The target was a putative restriction endonuclease domain-containing protein from Cyanophyceae.

Target sequence: MEGKHSTIQTELSAALNVALKPQKTARAFSELRCTFGGRSTVPDVTVFTWDRIPRDEDGAIADSFEVAPNWTIEILSPEQSQTRVTKNILHCLDNGTKLGWLIDPGERSLFAYYPQQQFAFFEDANDVLPVPDFASSFQLTLGELFGWLME

Starting nanobody, numbered sequentially along the chain: QLQLVESGGGLVQPGGSLRLSCEASGFTSRYNAIGWYRQAPGKQRELVAFILLPLITNYADSVKGRFTISRDNAKNTVYLQMNSLRPEDTAIYYCATLKPGPNPENLKADYWGKGTPVTVSS

Predicted starting complex, target first:
Amino acid sequence: MEGKHSTIQTELSAALNVALKPQKTARAFSELRCTFGGRSTVPDVTVFTWDRIPRDEDGAIADSFEVAPNWTIEILSPEQSQTRVTKNILHCLDNGTKLGWLIDPGERSLFAYYPQQQFAFFEDANDVLPVPDFASSFQLTLGELFGWLME
Amino acid sequence: QLQLVESGGGLVQPGGSLRLSCEASGFTSRYNAIGWYRQAPGKQRELVAFILLPLITNYADSVKGRFTISRDNAKNTVYLQMNSLRPEDTAIYYCATLKPGPNPENLKADYWGKGTPVTVSS
Repeated sequence: MEGKHSTIQTELSAALNVALKPQKTARAFSELRCTFGGRSTVPDVTVFTWDRIPRDEDGAIADSFEVAPNWTIEILSPEQSQTRVTKNILHCLDNGTKLGWLIDPGERSLFAYYPQQQFAFFEDANDVLPVPDFASSFQLTLGELFGWLME
Repeated sequence: QLQLVESGGGLVQPGGSLRLSCEASGFTSRYNAIGWYRQAPGKQRELVAFILLPLITNYADSVKGRFTISRDNAKNTVYLQMNSLRPEDTAIYYCATLKPGPNPENLKADYWGKGTPVTVSS
């Protein structure tokens, strides 16, 4: 895992959890294996609403997630195929995911993918990034996201 | 320097087929989408099909089922396979880079090729 990838993954997971966990709206997971629609995927960051987090009988978070995340986030590494990463996002969207981010640190850009193959693209530092409705309290610009690399 | 070169146009009888090619050089990730437009005499230029990566394709209603867009990443080339051609498909066909934006409905042509004429006539 490269430094840019690791930095963005760590900072974003932390920022999402700061914003969403205190009210039990949702929480973010890093590198969580999710199995649904006949295959497994391991997104860099996933976000689940509280009611969709699987739990053991004792209330602890289960080891096995067999449901698609509400929001899937992939951070492109130099060695990864953009096509394969996008295919993983589309698989999530076909199985109930509401929003997918593909973050490209090399180009300082982000694709947002929506159900039915809709998409938007962000490359200006002042662009406010789209989030699912449940996460409307979380506000982040593209410039703030990539600004984490400069700290 | 970005350059788009179309080829494959020509004269064809109704019901025939043509394959258009658009070779992109200097293309970067900011030009992730490539589209084919056409302009018939006296009409506005209209989007016929676009491709974003080999996974996401879109077609105008008038060409669905007859035209297929595809991409060969190794050659930086996008193809438009046009089957079951009709006289109303007669137009100059332009390859363009498409710049997606923050609004999903605002997919905007950025760079244009010179065009390749297609004539469908008996």

All structures and binding effects described here were predicted by a model, and none should be taken as an experimental finding.

After the G101F swap in the binder's CDR3, predicted binding to the target was greatly reduced. G101 had formed a backbone-to-backbone hydrogen bond with target F121, a strand residue, and the mutant could not be placed on the target with confidence. Such a bond draws two main chains close together, which may have left too little room for a rigid aromatic ring.

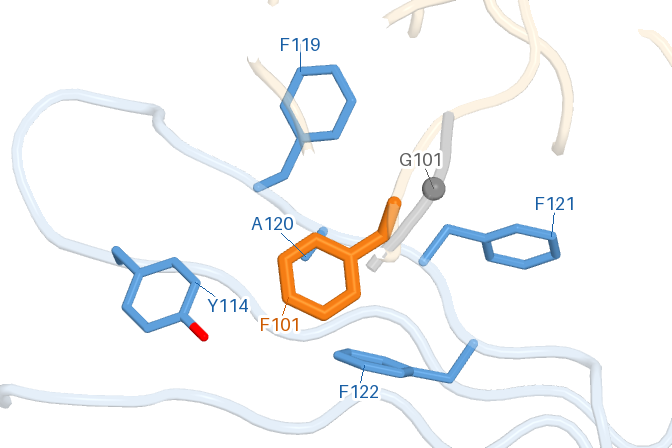
G101F laid onto the earlier design's pose near target F119, A120, F121 and F122, with the old side chain gray, the new one orange and target residues blue. In every panel, a dashed line is a polar contact in that particular model; only those that persist from model to model count as bonds in the text.

The expected effect of P102Y on affinity was strongly detrimental. This CDR3 proline had rested against target F122, whereas the tyrosine mutant had no reliable binding pose. Proline restricts backbone rotation, so the swap may have disturbed the loop's shape as well as adding bulk. The starting design remained the current lead.

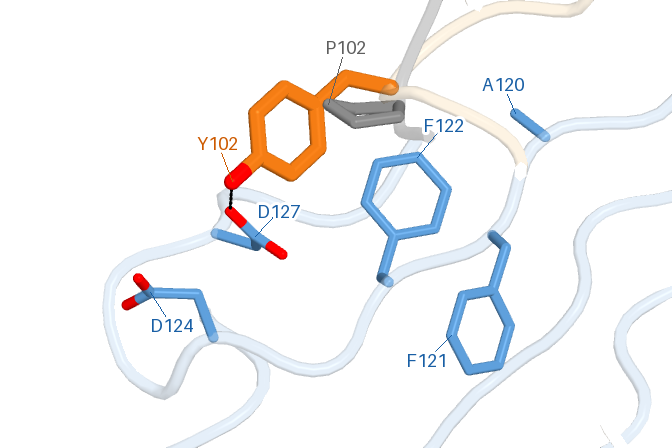
P102Y, shown with target A120, F121, F122, D124 and D127.

Grafting E105N onto the current lead improved its modelled grip on the target. The CDR3 glutamate had made no lasting contact. Asparagine lay against target Q118 and F119 and hydrogen-bonded to the F119 backbone through both its main chain and its side chain, although binder P104 lost its contact with F119. A short, neutral amide can donate as well as accept hydrogen bonds, which probably suited the exposed backbone of this strand. The mutant became the current lead.

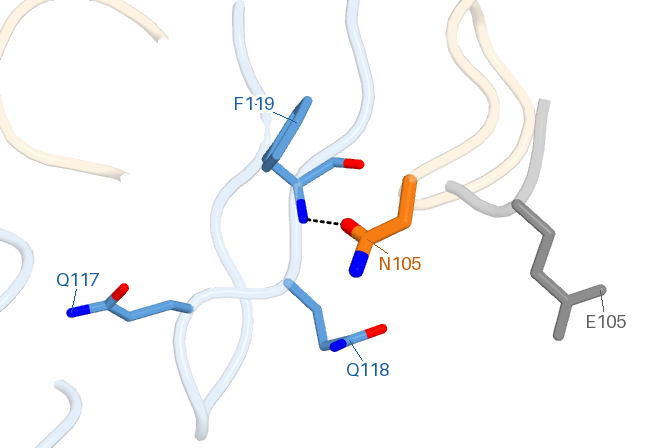
E105N, shown with target Q117, Q118 and F119.

In the G101W+N105L mutant, the bond with the target was predicted to be far weaker than in the current lead. Both original residues had paired with the target's backbone, G101 at F121 and N105 at F119, and no dependable pose emerged after the swaps. Tryptophan may have crowded the strand, and leucine has no side-chain hydrogen bond to offer, but their effects could not be separated.

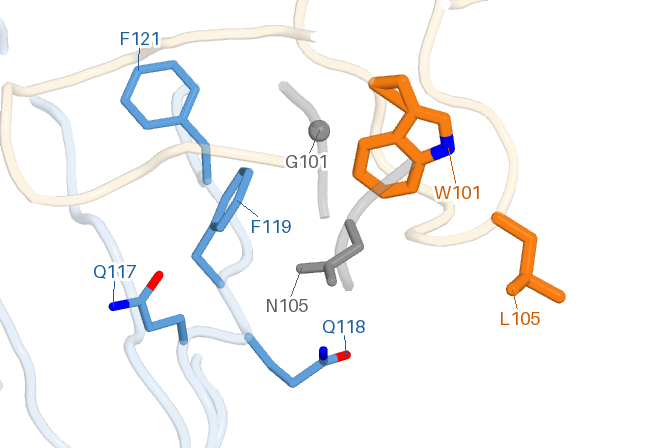
G101W+N105L laid onto the earlier design's pose, with target Q117, Q118, F119 and F121.

After F50I+I56W in CDR2, computed binding was reduced. Binder F50 had leaned on target F119, a contact the smaller isoleucine did not maintain. Tryptophan at position 56 kept the contacts with target Y113 and F119 and also reached L90, Q117 and Q118. Touching more of the target was therefore not enough. The lost aromatic contact may have outweighed the gain, or the large indole may have fitted awkwardly.

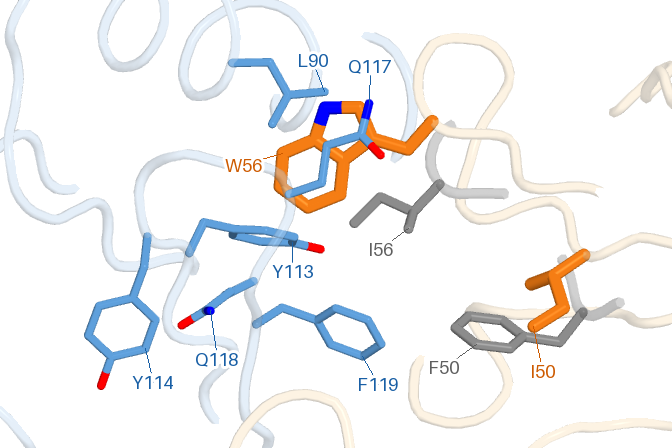
F50I+I56W, shown with target L90, Y113, Q117, Q118 and F119.

The predicted effect of N105Y on affinity was detrimental. Tyrosine still touched target Q118 but gave up the packing and hydrogen bonds that asparagine had made with F119. A contact gained between binder P104 and target A120 did not compensate. This supported the idea that position 105 was useful for pairing with the strand more than for covering surface.

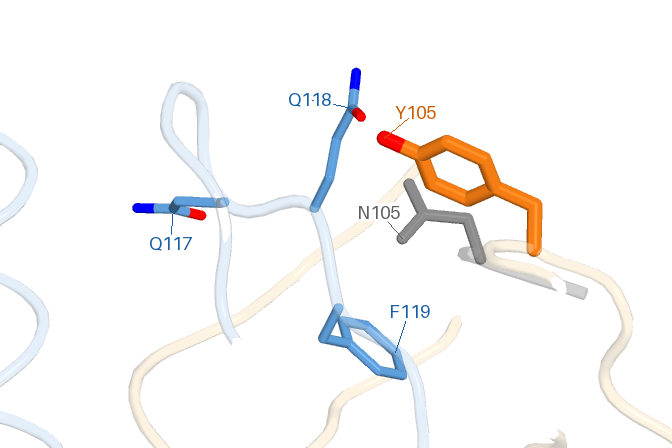
N105Y, shown with target Q117, Q118 and F119.

Adding L53F+L55V to the current lead tightened its predicted grip. In CDR2, L53 had only grazed target Q82, and phenylalanine found no regular partner. Binder L55 had lain against the target's helical residues T83, K87 and L90, of which valine retained only K87. These contacts did not explain the gain, and neither swap could be credited alone. Both were carried forward with E105N as the current lead.

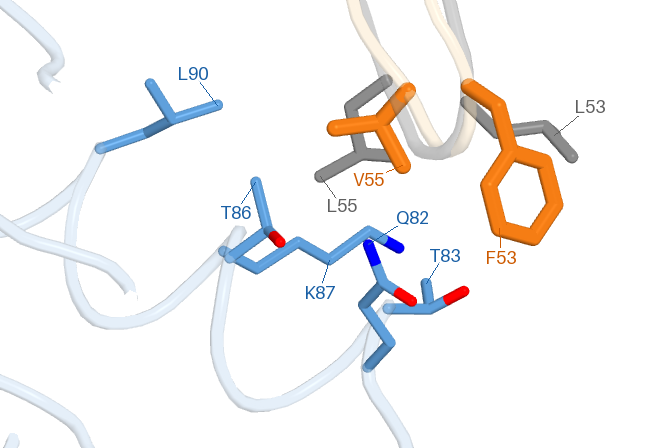
L53F+L55V, shown with target Q82, T83, T86, K87 and L90.

In the I56V mutant, the modelled bond with the target was weaker than in the current lead. Isoleucine had touched target Y113, Q117 and F119. Valine, shorter by one carbon, kept Y113 and Q117 but exchanged F119 for L90. Reaching F119 probably mattered, although the earlier tryptophan mutant had shown that this contact was no guarantee of a good outcome.

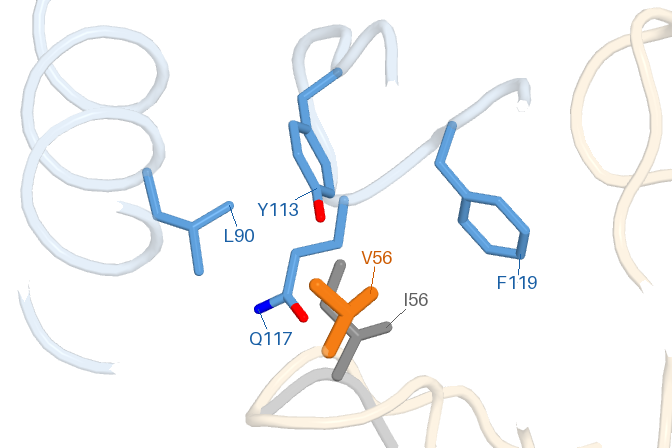
I56V, shown with target L90, Y113, Q117 and F119.

Predicted binding fell sharply after A33L in CDR1. Alanine had had no consistent contact with the target, while leucine reached F119, and binder V55 picked up target L90. However, the neighbouring binder residue N32 lost its contact with target F111. Several binder side chains already surrounded F119, so fitting in another may have pushed CDR1 out of position.

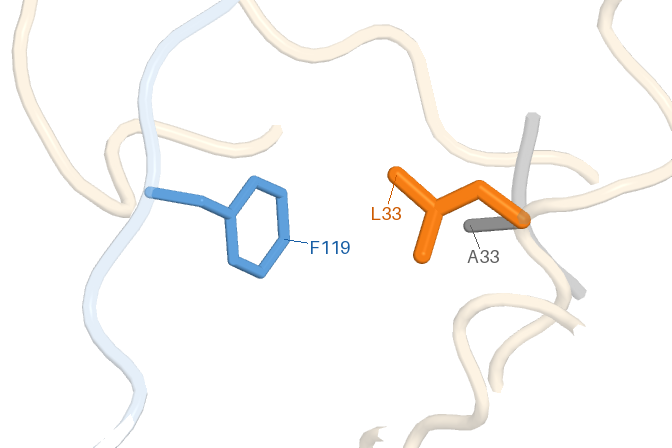
A33L, shown with target F119.

The computed effect of P54G on affinity was unfavorable. This CDR2 proline had sat against target T83 and T86, and glycine kept neither contact. Its neighbours adjusted: binder F53 gained a backbone hydrogen bond to target T83 and a contact with F111, binder V55 reached target T86, and binder N32 lost target F111. Replacing the most constrained residue with the most flexible one probably cost both packing against the helix and a well-defined loop shape.

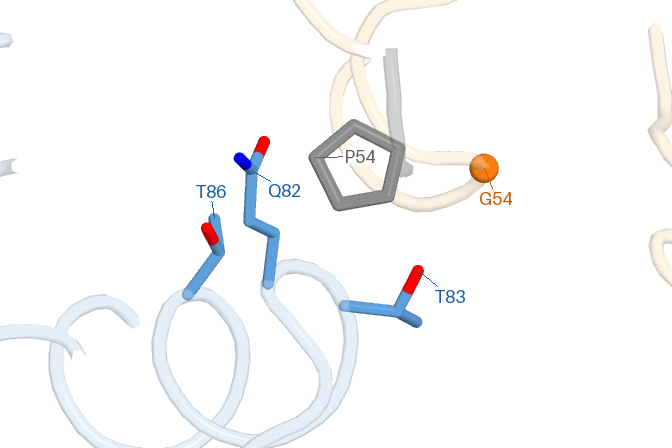
P54G, shown with target Q82, T83 and T86.

Grafting A33L+N103S onto the current lead loosened its expected grip. Binder L33 again met target F119, and binder N32 again parted from target F111. In CDR3, serine at position 103 only brushed target F119 and A120, as asparagine had. The setback was smaller than with A33L alone, but the contacts did not show why.

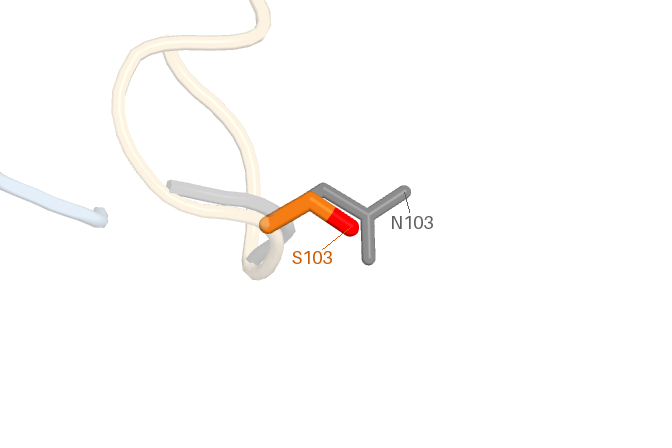
The N103S swap, with no target residue near enough to be drawn.

The A33L+G101T mutant was predicted to hold the target more weakly than the current lead did. The CDR1 pattern recurred, with a contact gained at target F119 and one lost at F111. Threonine preserved the backbone hydrogen bond to target F121, but binder N105 lost its main-chain pairing with target F119 and its contact with Q118. Meanwhile, binder R30 formed salt bridges with target E107 and E123, and binder Y31 met target F121. These additions may explain why the loss was milder than with A33L alone.

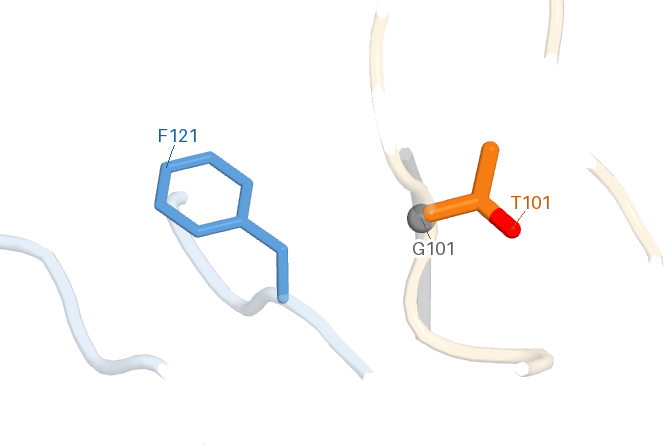
The G101T swap, shown with target F121.

After N106D, predicted binding was essentially unchanged. Neither asparagine nor aspartate at this CDR3 position engaged the target steadily, so the new negative charge probably had little to attract or repel. Binder P54 gained a contact with target Q82 without evident benefit, and the swap was not kept.

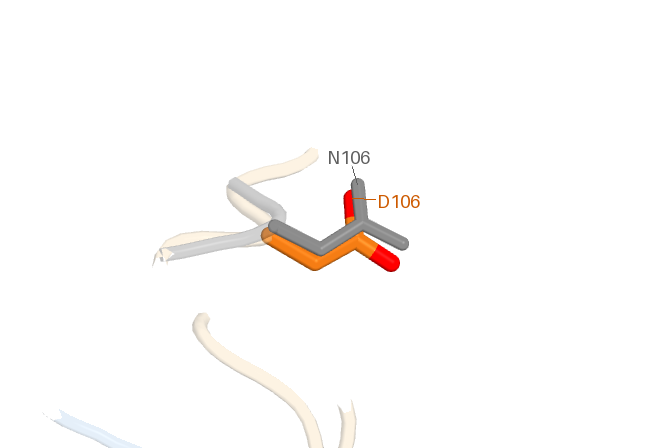
N106D, with no target residue near enough to be drawn.

The modelled effect of L52Y+G101V on affinity was severely detrimental. In CDR2, L52 had nestled against target F111 and F119, while binder G101 had bonded to the backbone of target F121. The mutant could not be positioned reliably. Tyrosine may have been too large or polar for that hydrophobic patch, or valine's branching may have strained CDR3, and either or both could have been responsible.

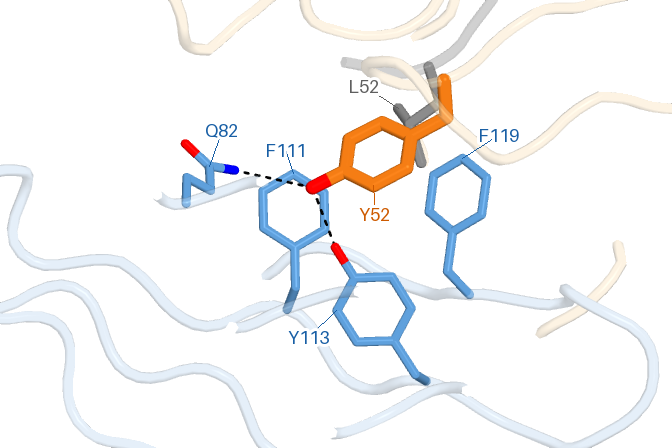
The L52Y swap, shown with target Q82, F111, Y113 and F119.

Introducing G101R into the current lead left its computed grip about the same. Arginine retained the backbone hydrogen bond with target F121. Elsewhere, binder P54 and V55 gained contacts with target Q82 and T86 respectively, and binder N105 added a hydrogen bond to target Q118. Position 101 thus did not strictly require glycine. A long but flexible side chain can presumably bend away from the interface where a phenyl ring cannot. The current lead was retained.

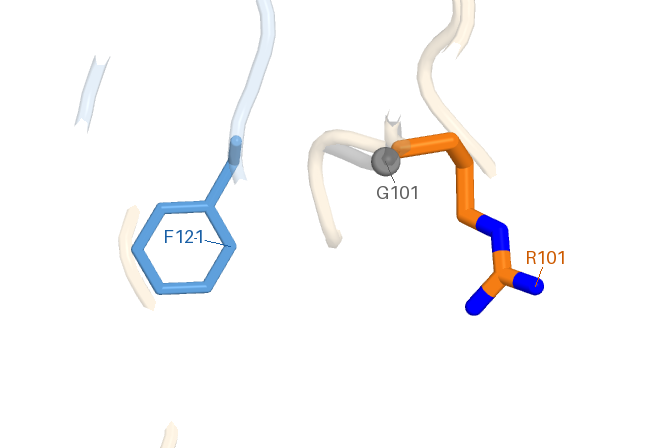
G101R, shown with target F121.

In the K99R mutant, the bond with the target was expected to be about as strong as in the current lead. The CDR3 lysine had formed a salt bridge with target E123, which arginine only skimmed despite carrying the same charge. Binder R30, however, gained packing and a salt bridge with target E107, so one ion pair may have offset the loss of the other. The swap was not carried forward.

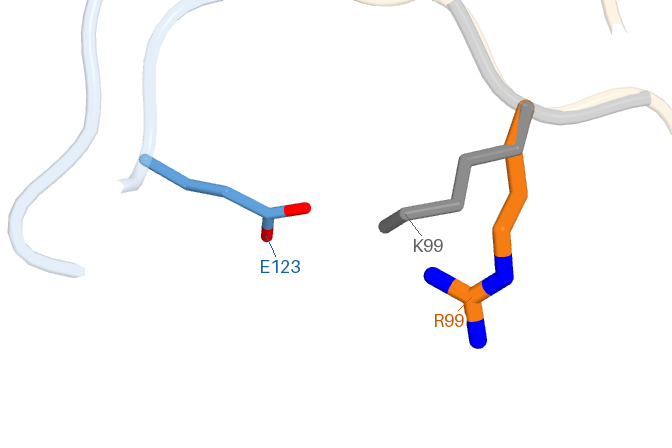
K99R, shown with target E123.

After V55L+I56N, predicted binding was much reduced. Binder V55 had touched target K87, and binder I56 had covered target Y113, Q117 and F119, but the mutant yielded no trustworthy pose. Leucine had been accommodated at position 55 in the starting design, so the likelier cause was placing a polar asparagine against a largely aromatic patch. That remained an inference, since I56N was not tried alone.

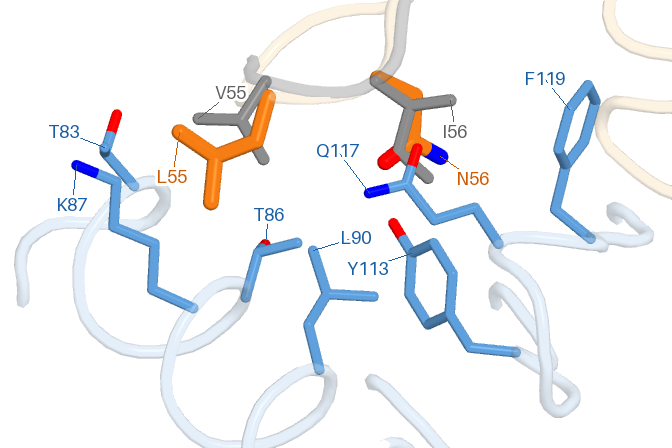
V55L+I56N laid onto the earlier design's pose, with target K87, L90, Y113, Q117 and F119.

The best design overall carried L53F+L55V+E105N. It was predicted to bind far better than the starting nanobody, with moderate confidence in the modelled interface.

Final sequence: QLQLVESGGGLVQPGGSLRLSCEASGFTSRYNAIGWYRQAPGKQRELVAFILFPVITNYADSVKGRFTISRDNAKNTVYLQMNSLRPEDTAIYYCATLKPGPNPNNLKADYWGKGTPVTVSS

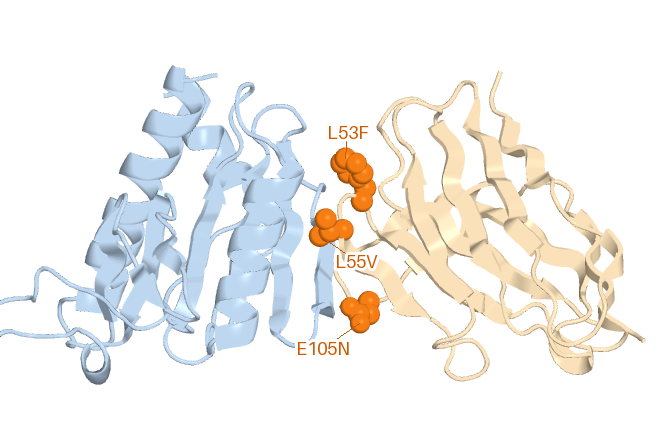
The whole final complex, with the target pale blue, the binder pale orange and the side chains of L53F+L55V+E105N as orange spheres.

Taken together, the predictions favored a binder that paired CDR3 with the backbone of the target's strand while covering the nearby aromatic side chains. The pairing came from binder G101 with target F121 and binder N105 with target F119. At position 105, a small neutral amide did better than glutamate or tyrosine. At position 101, glycine sufficed and flexible arginine was tolerated. On either side, binder P100 lay against target F111, F119 and F121, and binder P102 against target F122. Binder K99 supplied a positive charge opposite target E123, and arginine there offered no advantage.

Target F119 was the hub of the hydrophobic contacts, surrounded by binder F50, L52, I56, P100 and L107, while binder N32 touched target F111 nearby. The predictions favored keeping this arrangement, including a medium-sized hydrophobic residue at position 56, although F50 and L52 were changed only alongside other swaps, and N32, P100 and L107 were never varied. Near the target's helix, they favored proline at binder position 54, flanked by F53 and V55 as a pair.

The predictions argued against aromatic rings at binder positions 101, 102 and 105, leucine at 33, glycine at 54, and a shorter or, less certainly, a polar residue at 56. Extra contacts alone were a poor guide, since several mutants gained them while losing existing ones and were predicted to bind less well.